# Fitting a nanobody to an archaeal recombinase domain

The surface this nanobody covers is mostly helical, with aromatic and aliphatic side chains set among charged ones and a neighbouring strand at its edge. It belongs to a recombinase domain-containing protein from Archaea. Every structure and binding effect described here is computed, not measured.

Target sequence: MPLARWNVTSSVSKLGWLYTFDRYGWDVDEDNNFVENEKEQYWIEYIKVRHHENGISISQIARELNTWGVPTKRGKKWSHKQVSRILKTIH

Starting nanobody: QVQLVESGGGLVQAEGSLRLSCLVSGDISRFPIMGWYRQAPGKQREFVARILGDSLTEYADSVRGRFTISKDNSKKTLYLQMGSLQPEDTAVYYCRLDSRNAYWGQGTQVTVSS

Modelled complex:
Amino acid sequence: MPLARWNVTSSVSKLGWLYTFDRYGWDVDEDNNFVENEKEQYWIEYIKVRHHENGISISQIARELNTWGVPTKRGKKWSHKQVSRILKTIH
Amino acid sequence: QVQLVESGGGLVQAEGSLRLSCLVSGDISRFPIMGWYRQAPGKQREFVARILGDSLTEYADSVRGRFTISKDNSKKTLYLQMGSLQPEDTAVYYCRLDSRNAYWGQGTQVTVSS
Repeated sequence: MPLARWNVTSSVSKLGWLYTFDRYGWDVDEDNNFVENEKEQYWIEYIKVRHHENGISISQIARELNTWGVPTKRGKKWSHKQVSRILKTIH
Repeated sequence: QVQLVESGGGLVQAEGSLRLSCLVSGDISRFPIMGWYRQAPGKQREFVARILGDSLTEYADSVRGRFTISKDNSKKTLYLQMGSLQPEDTAVYYCRLDSRNAYWGQGTQVTVSS
């Protein structure tokens, strides 16, 4: 949803944005605009390349990220489900 | 876009050493996966080594213990230190940077004479 034609200033729910925005790879700035989180985008690309180009399993990628201490959006460890979500989500 | 220029290839005798360099036209710290591949005449391009993030490395079994990959972010350069070279290492060596797109250099020839 936060693609080029989407504007954070829509009236859908500003309160929802302040409480629960947690899409990995993106942040919300002071003006409620979506901005890329550069560090998270780096790890999105890591996940994609490791899986699709290097042939590394989803479970192994999660272990790699956790060994390095790379946190999820909410500061937790990576699981198979969370890596799978990155691979299935448009970023 | 990003351009890659390999250098350091040449002719060397068996058991010799070479260091390959890959100069990048942009900030290399933004590429989570960087590596070297090679292609011998009549063969498919094959993986040689890669560096993951800033520090973890992977090597093809045929080069493990003889080759070392490294990078220097300030010099925008990826390196491959090659030791104990054998004639079977003769190939064109390519650097590759991975991000949303893969970027390849044009290659540098390494020839190992017996």

Numbering runs sequentially along each chain, without an antibody numbering scheme. Each step changes the parent sequence, meaning the best design so far, and is compared with it.

## Step 1: R30Y

Is R30Y deleterious to binding?

Result: Yes, severely so in the prediction. Arg30, in the nanobody's CDR1 loop, only grazes the target's Tyr42, yet with tyrosine there the model finds no reliable binding position. So faint a contact does not explain the loss.

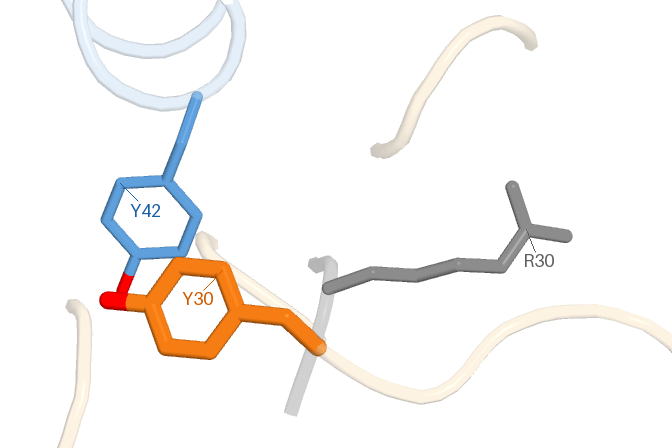
R30Y near the target's Tyr42, with the old side chain gray, the new one orange and target residues blue. Throughout, dashed lines are the polar contacts of just the one model drawn; the description keeps to bonds found in a majority of the models.

## Step 2: R30K/D98N

Which binds more strongly, R30K/D98N or the parent sequence?

Result: The variant is predicted to be stronger. Lys30 brushes the target's Glu38 and Tyr42. In CDR3, Asn98 keeps the aspartate's packing against the target's Val49 and adds a hydrogen bond to Glu53. An amide plausibly suits that acidic neighbour better than another negative charge, though this pair cannot assign credit. Both changes carry forward.

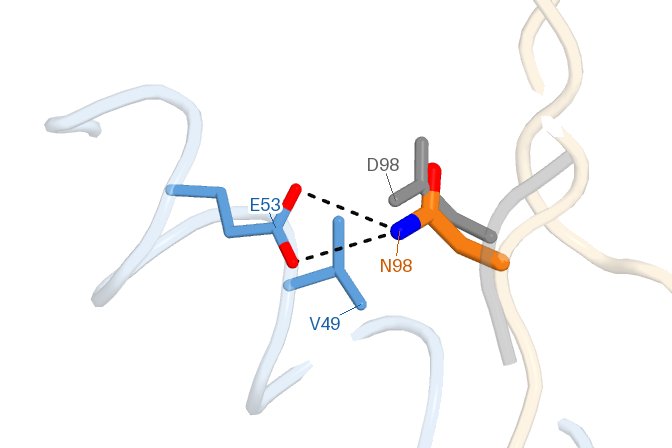
D98N with the target's Val49 and Glu53.

## Step 3: K30R

Is K30R bad news for binding?

Result: No, the predicted news is neutral. Restoring arginine gives up a faint touch on the target's Glu38 and keeps the one on Tyr42. Since either basic residue serves, the previous gain appears to come from D98N. Lys30 stays.

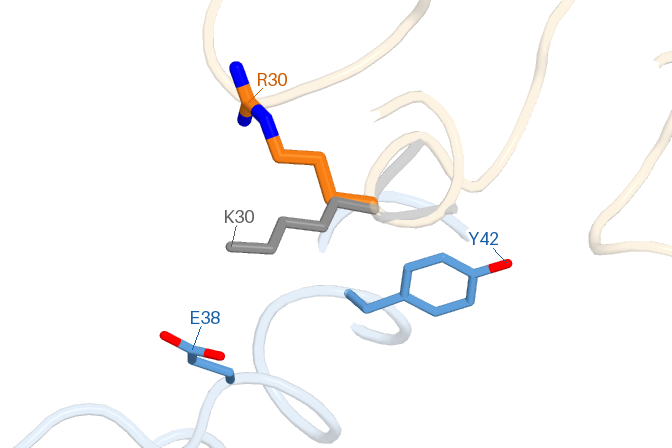
K30R near the target's Glu38 and Tyr42.

## Step 4: S99L

Does binding drop with S99L?

Result: Yes, predicted binding drops. Serine and leucine at this CDR3 position both just skim the target's Glu45. The larger, greasy side chain gains no packing and may sit awkwardly beside an acid, so Ser99 remains.

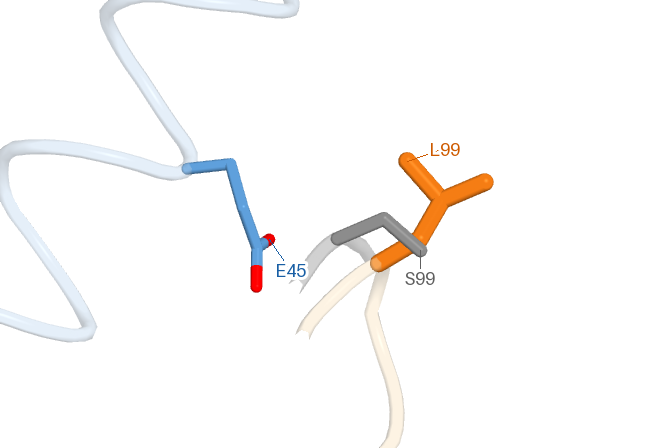
S99L beside the target's Glu45.

## Step 5: I33V

Does I33V harm binding?

Result: Yes, the computed loss is large. Ile33 in CDR1 nestles against the target's Tyr46, Val49 and Arg50, whereas the valine variant has no dependable placement. Valine is just one carbon smaller, which suggests that this spot needs to be filled closely.

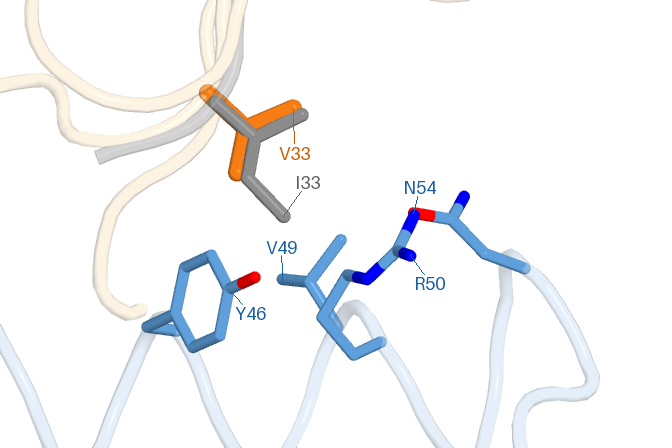
I33V among the target's Tyr46, Val49, Arg50 and Asn54.

## Step 6: S99G

How does S99G rank against the parent sequence?

Result: The variant comes out stronger in the model. Gly99 skims the target's Glu45 much as serine does, so contacts do not account for the gain. Given leucine's result, CDR3 may prefer little bulk or more backbone freedom here. S99G joins the parent sequence.

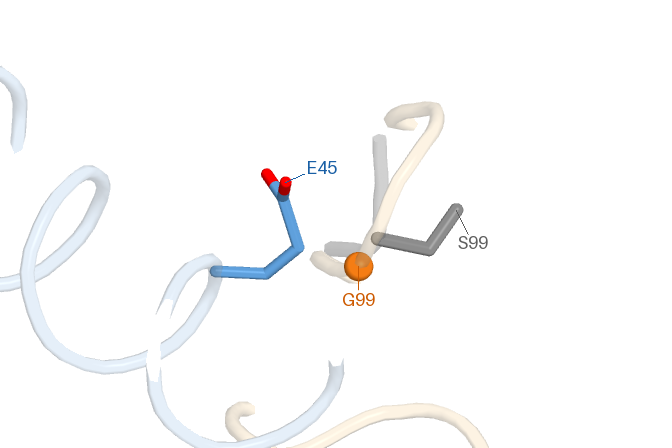
S99G beside the target's Glu45.

## Step 7: L52Y

Does L52Y spell trouble for binding?

Result: Yes, predicted binding suffers badly. Leu52 in CDR2 rests against the target's Tyr46, Arg50 and Trp68. With tyrosine, no convincing complex emerges, perhaps because a rigid ring cannot fit where the compact leucine does.

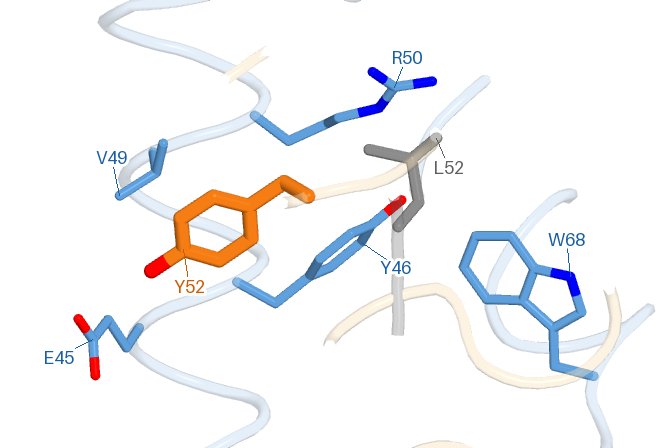
L52Y with the target's Tyr46, Arg50 and Trp68.

## Step 8: K30R

With Gly99 in place, does K30R lower binding?

Result: No, modelled binding holds steady. Lys30 now grazes only the target's Tyr42, while arginine also brushes Glu38 and Glu45. The nanobody's Arg100 regains a backbone hydrogen bond to Glu45 that the starting design had. None of this brings a clear benefit, and Lys30 is kept.

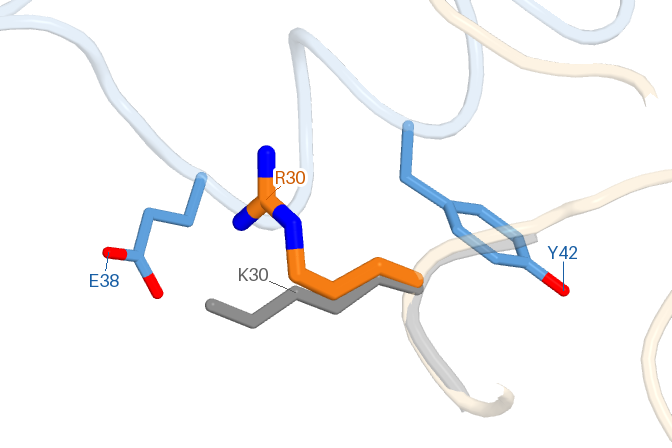
K30R near the target's Glu38 and Tyr42.

## Step 9: L56N

Is L56N detrimental to binding?

Result: No, it is predicted to be advantageous. Leu56 in CDR2 lies against the target's Trp68, and asparagine preserves that packing while adding a hydrogen bond. Tryptophan offers a polar NH as well as a flat face, which may be why an amide suits it. The backbone hydrogen bond from the nanobody's Arg100 to the target's Glu45 also returns. L56N is carried forward.

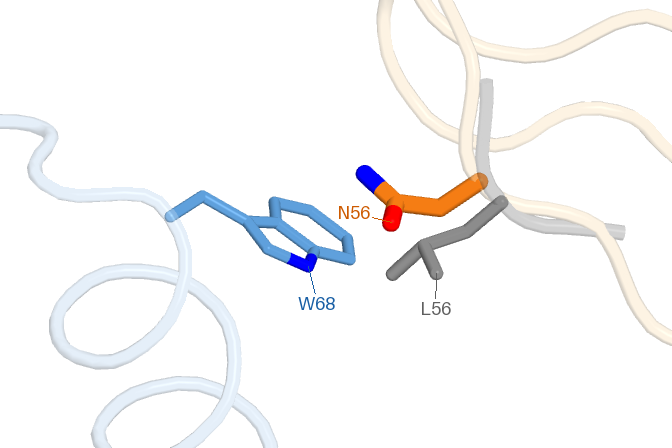
L56N against the target's Trp68.

## Step 10: K30Y/L52W

Which is the stronger binder, K30Y/L52W or the parent sequence?

Result: The parent sequence, by a wide predicted margin. Lys30 lightly touches the target's Tyr42 and Glu45, and Leu52 sits against Tyr46, Arg50 and Trp68. The variant cannot be placed with confidence. Tyrosine at position 30 has already done damage alone, so tryptophan's share is unknown.

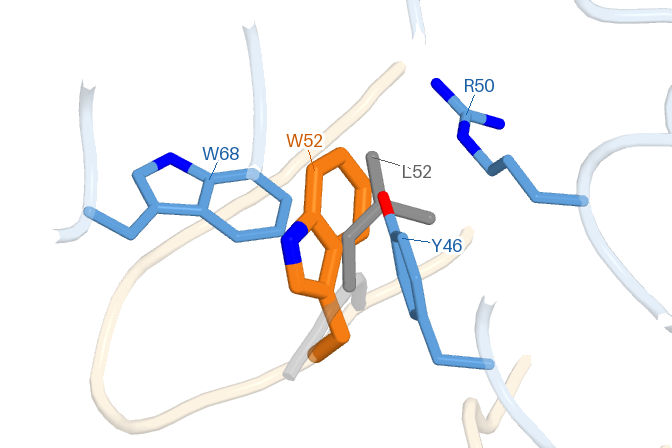
L52W with the target's Tyr46, Arg50 and Trp68.

## Step 11: S29E

Is S29E bad news for the interaction?

Result: No, it makes little predicted difference. Serine and glutamate at this CDR1 position both only graze the target's Tyr42. The new charge probably points into solvent, and Ser29 stays.

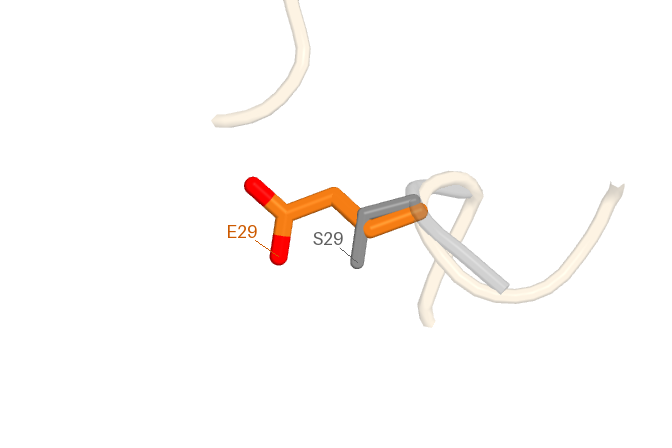
S29E, with no target residue near enough to be drawn.

## Step 12: I33T/L52K

Does binding fall with I33T/L52K?

Result: Yes, it falls steeply in the prediction. Ile33 and Leu52 together cover the target's Tyr46 and Arg50, and the variant has no reliable binding position. Threonine shrinks and polarizes one hydrophobic contact, while lysine brings positive charge toward the target's arginine. Either could be responsible.

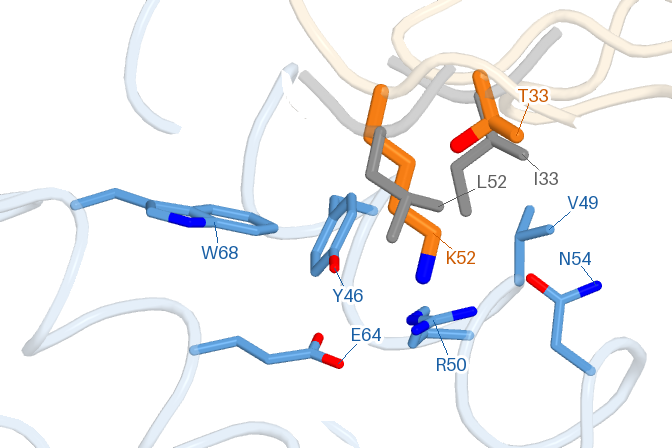
I33T/L52K facing the target's Tyr46, Val49, Arg50 and Trp68.

## Step 13: R50K/R100Y

Is R50K/R100Y deleterious?

Result: Yes, heavily so by computation. The nanobody's Arg50, in CDR2, leans on the target's Asn54 and lies near the like charge of the target's own Arg50. Arg100, in CDR3, forms salt bridges with the target's Glu36 and Glu45 and a hydrogen bond to Gln41. The variant yields no trustworthy complex, and the pair cannot show which change is to blame.

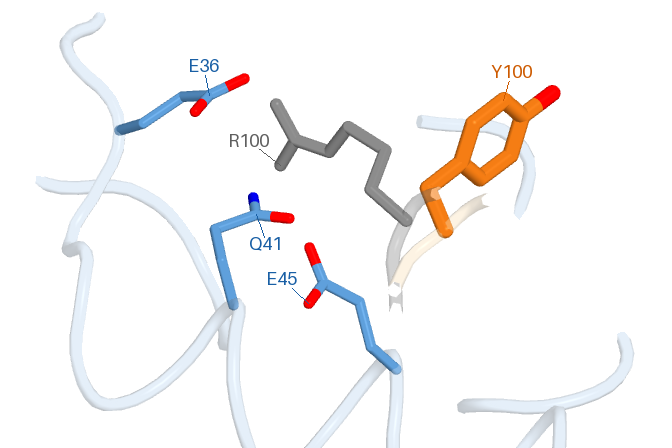
R100Y with the target's Glu36, Gln41 and Glu45.

## Step 14: R100Y

How does R100Y alone compare with the parent sequence?

Result: The parent sequence is predicted to bind far more strongly. Again the nanobody has no dependable placement, probably because neutral tyrosine cannot replace arginine's salt bridges to the target's Glu36 and Glu45. This is enough to explain the previous step and leaves the effect of R50K open.

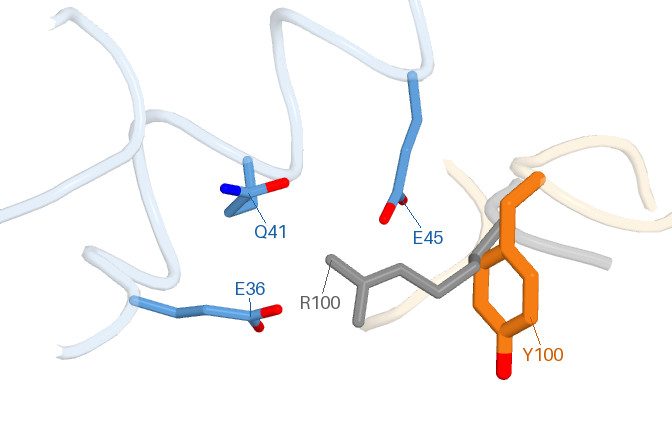
R100Y alone, with the target's Glu36, Gln41 and Glu45.

## Step 15: P32V/L52E

Does P32V/L52E hurt binding?

Result: Yes, modelled binding suffers greatly. Pro32 in CDR1 tucks against the target's Tyr42, Glu45 and Tyr46, and no convincing complex forms with these changes. Valine gives up proline's ring, while glutamate puts a charge into Leu52's largely aromatic surroundings. Their effects cannot be separated.

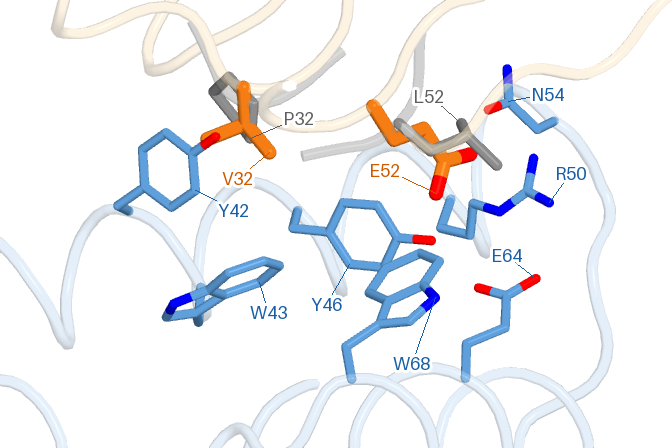
P32V/L52E near the target's Tyr42, Tyr46, Arg50 and Trp68.

## Step 16: N98G

Does binding drop with N98G?

Result: Yes, the predicted drop is large. Asn98 presses on the target's Val49 and hydrogen bonds to Glu53, but glycine hardly reaches either. The nanobody shifts, Asn56 loses its hydrogen bond to the target's Trp68, and Arg100 loses its packing and salt bridge with Glu45. Asn98 seems to help hold the wider interface in register.

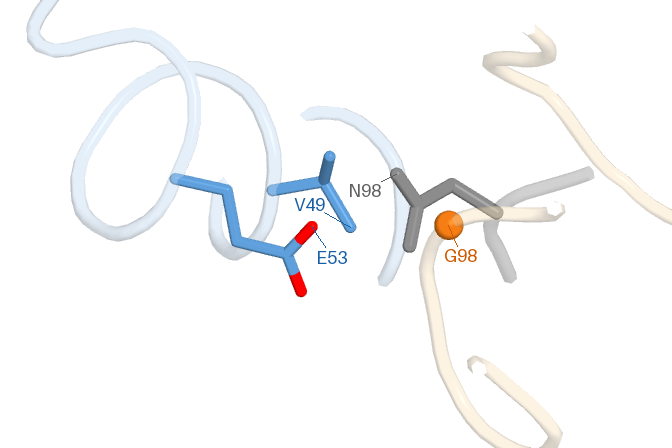
N98G with the target's Val49 and Glu53.

## Step 17: P32F/R100Y

Is P32F/R100Y harmful to binding?

Result: Yes, the prediction is much worse. Phenylalanine adds bulk where Pro32 meets the target's Tyr42, Glu45 and Tyr46, and the model cannot settle on a placement. Because R100Y is so damaging alone, this says little about Phe32.

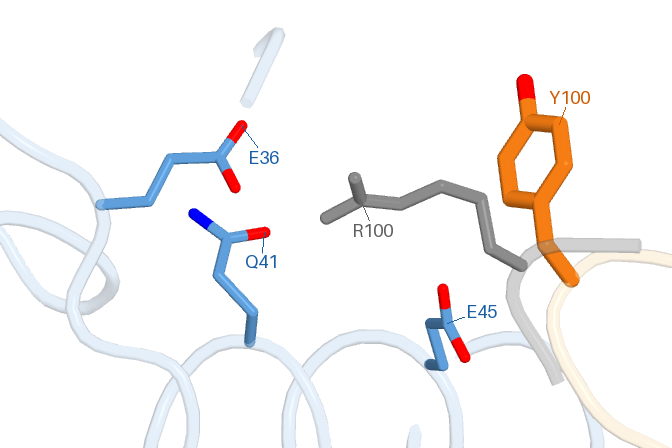
R100Y beside the target's Glu36, Gln41 and Glu45.

## Step 18: P32R

Which binds more strongly, P32R or the parent sequence?

Result: The parent sequence is expected to be far stronger. Even with the target's Glu45 nearby as a possible partner, arginine gives no reliable complex. Proline's compact fit against the target's Tyr42 and Tyr46, or its restraint of CDR1, probably matters more.

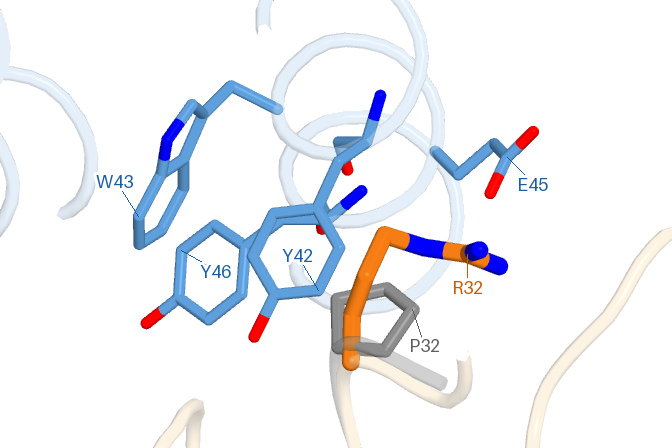
P32R among the target's Tyr42, Trp43, Glu45 and Tyr46.

## Step 19: F31I/N98R

Is F31I/N98R bad news for binding?

Result: Yes, predicted binding is far weaker, with no dependable placement. Phe31 only brushes the target's Tyr42 but may support CDR1. Arginine could in principle pair with the target's Glu53, yet may be too long for Asn98's place against Val49. Neither change is tested alone.

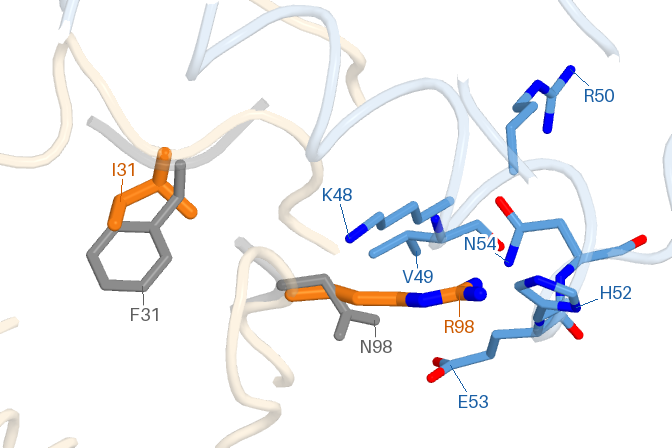
F31I/N98R, with target residues including Val49, Arg50 and Glu53.

## What this target wants

The best design comes from step 9 and carries R30K/L56N/D98N/S99G. It has a confidently modelled interface and is predicted to bind far better than the starting nanobody.

Final nanobody: QVQLVESGGGLVQAEGSLRLSCLVSGDISKFPIMGWYRQAPGKQREFVARILGDSNTEYADSVRGRFTISKDNSKKTLYLQMGSLQPEDTAVYYCRLNGRNAYWGQGTQVTVSS

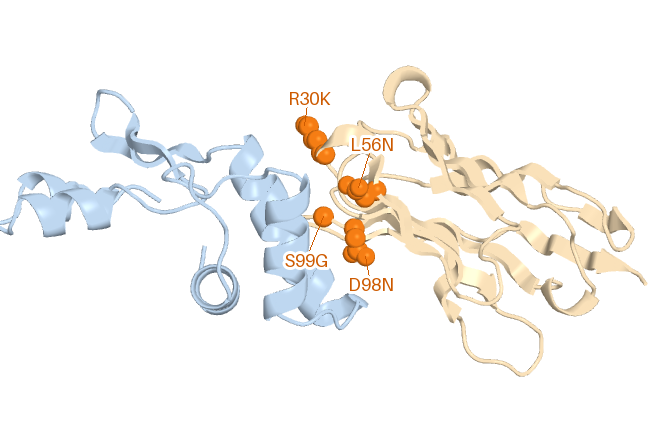
The final complex, with the target pale blue, the nanobody pale orange and side chains that differ from the start as orange spheres.

The predictions favor a close-fitting hydrophobic centre, with the nanobody's Pro32, Ile33 and Leu52 around the target's Tyr46. At the edges, they favor Arg100 reaching the target's Glu36 and Glu45, and small amides that both pack and hydrogen bond: Asn98 against Val49 and Glu53, and Asn56 against Trp68. The nanobody's Arg96 and Glu58 form salt bridges with the target's Glu53 and Arg50 respectively, though neither is varied.

Among the nanobody's lighter contacts, the predictions favor glycine at 99, accept lysine or arginine at 30, and tolerate glutamate at 29. They argue against tyrosine at 30, 52 or 100, arginine at 32, leucine at 99, and trimming the side chains at 33 or 98.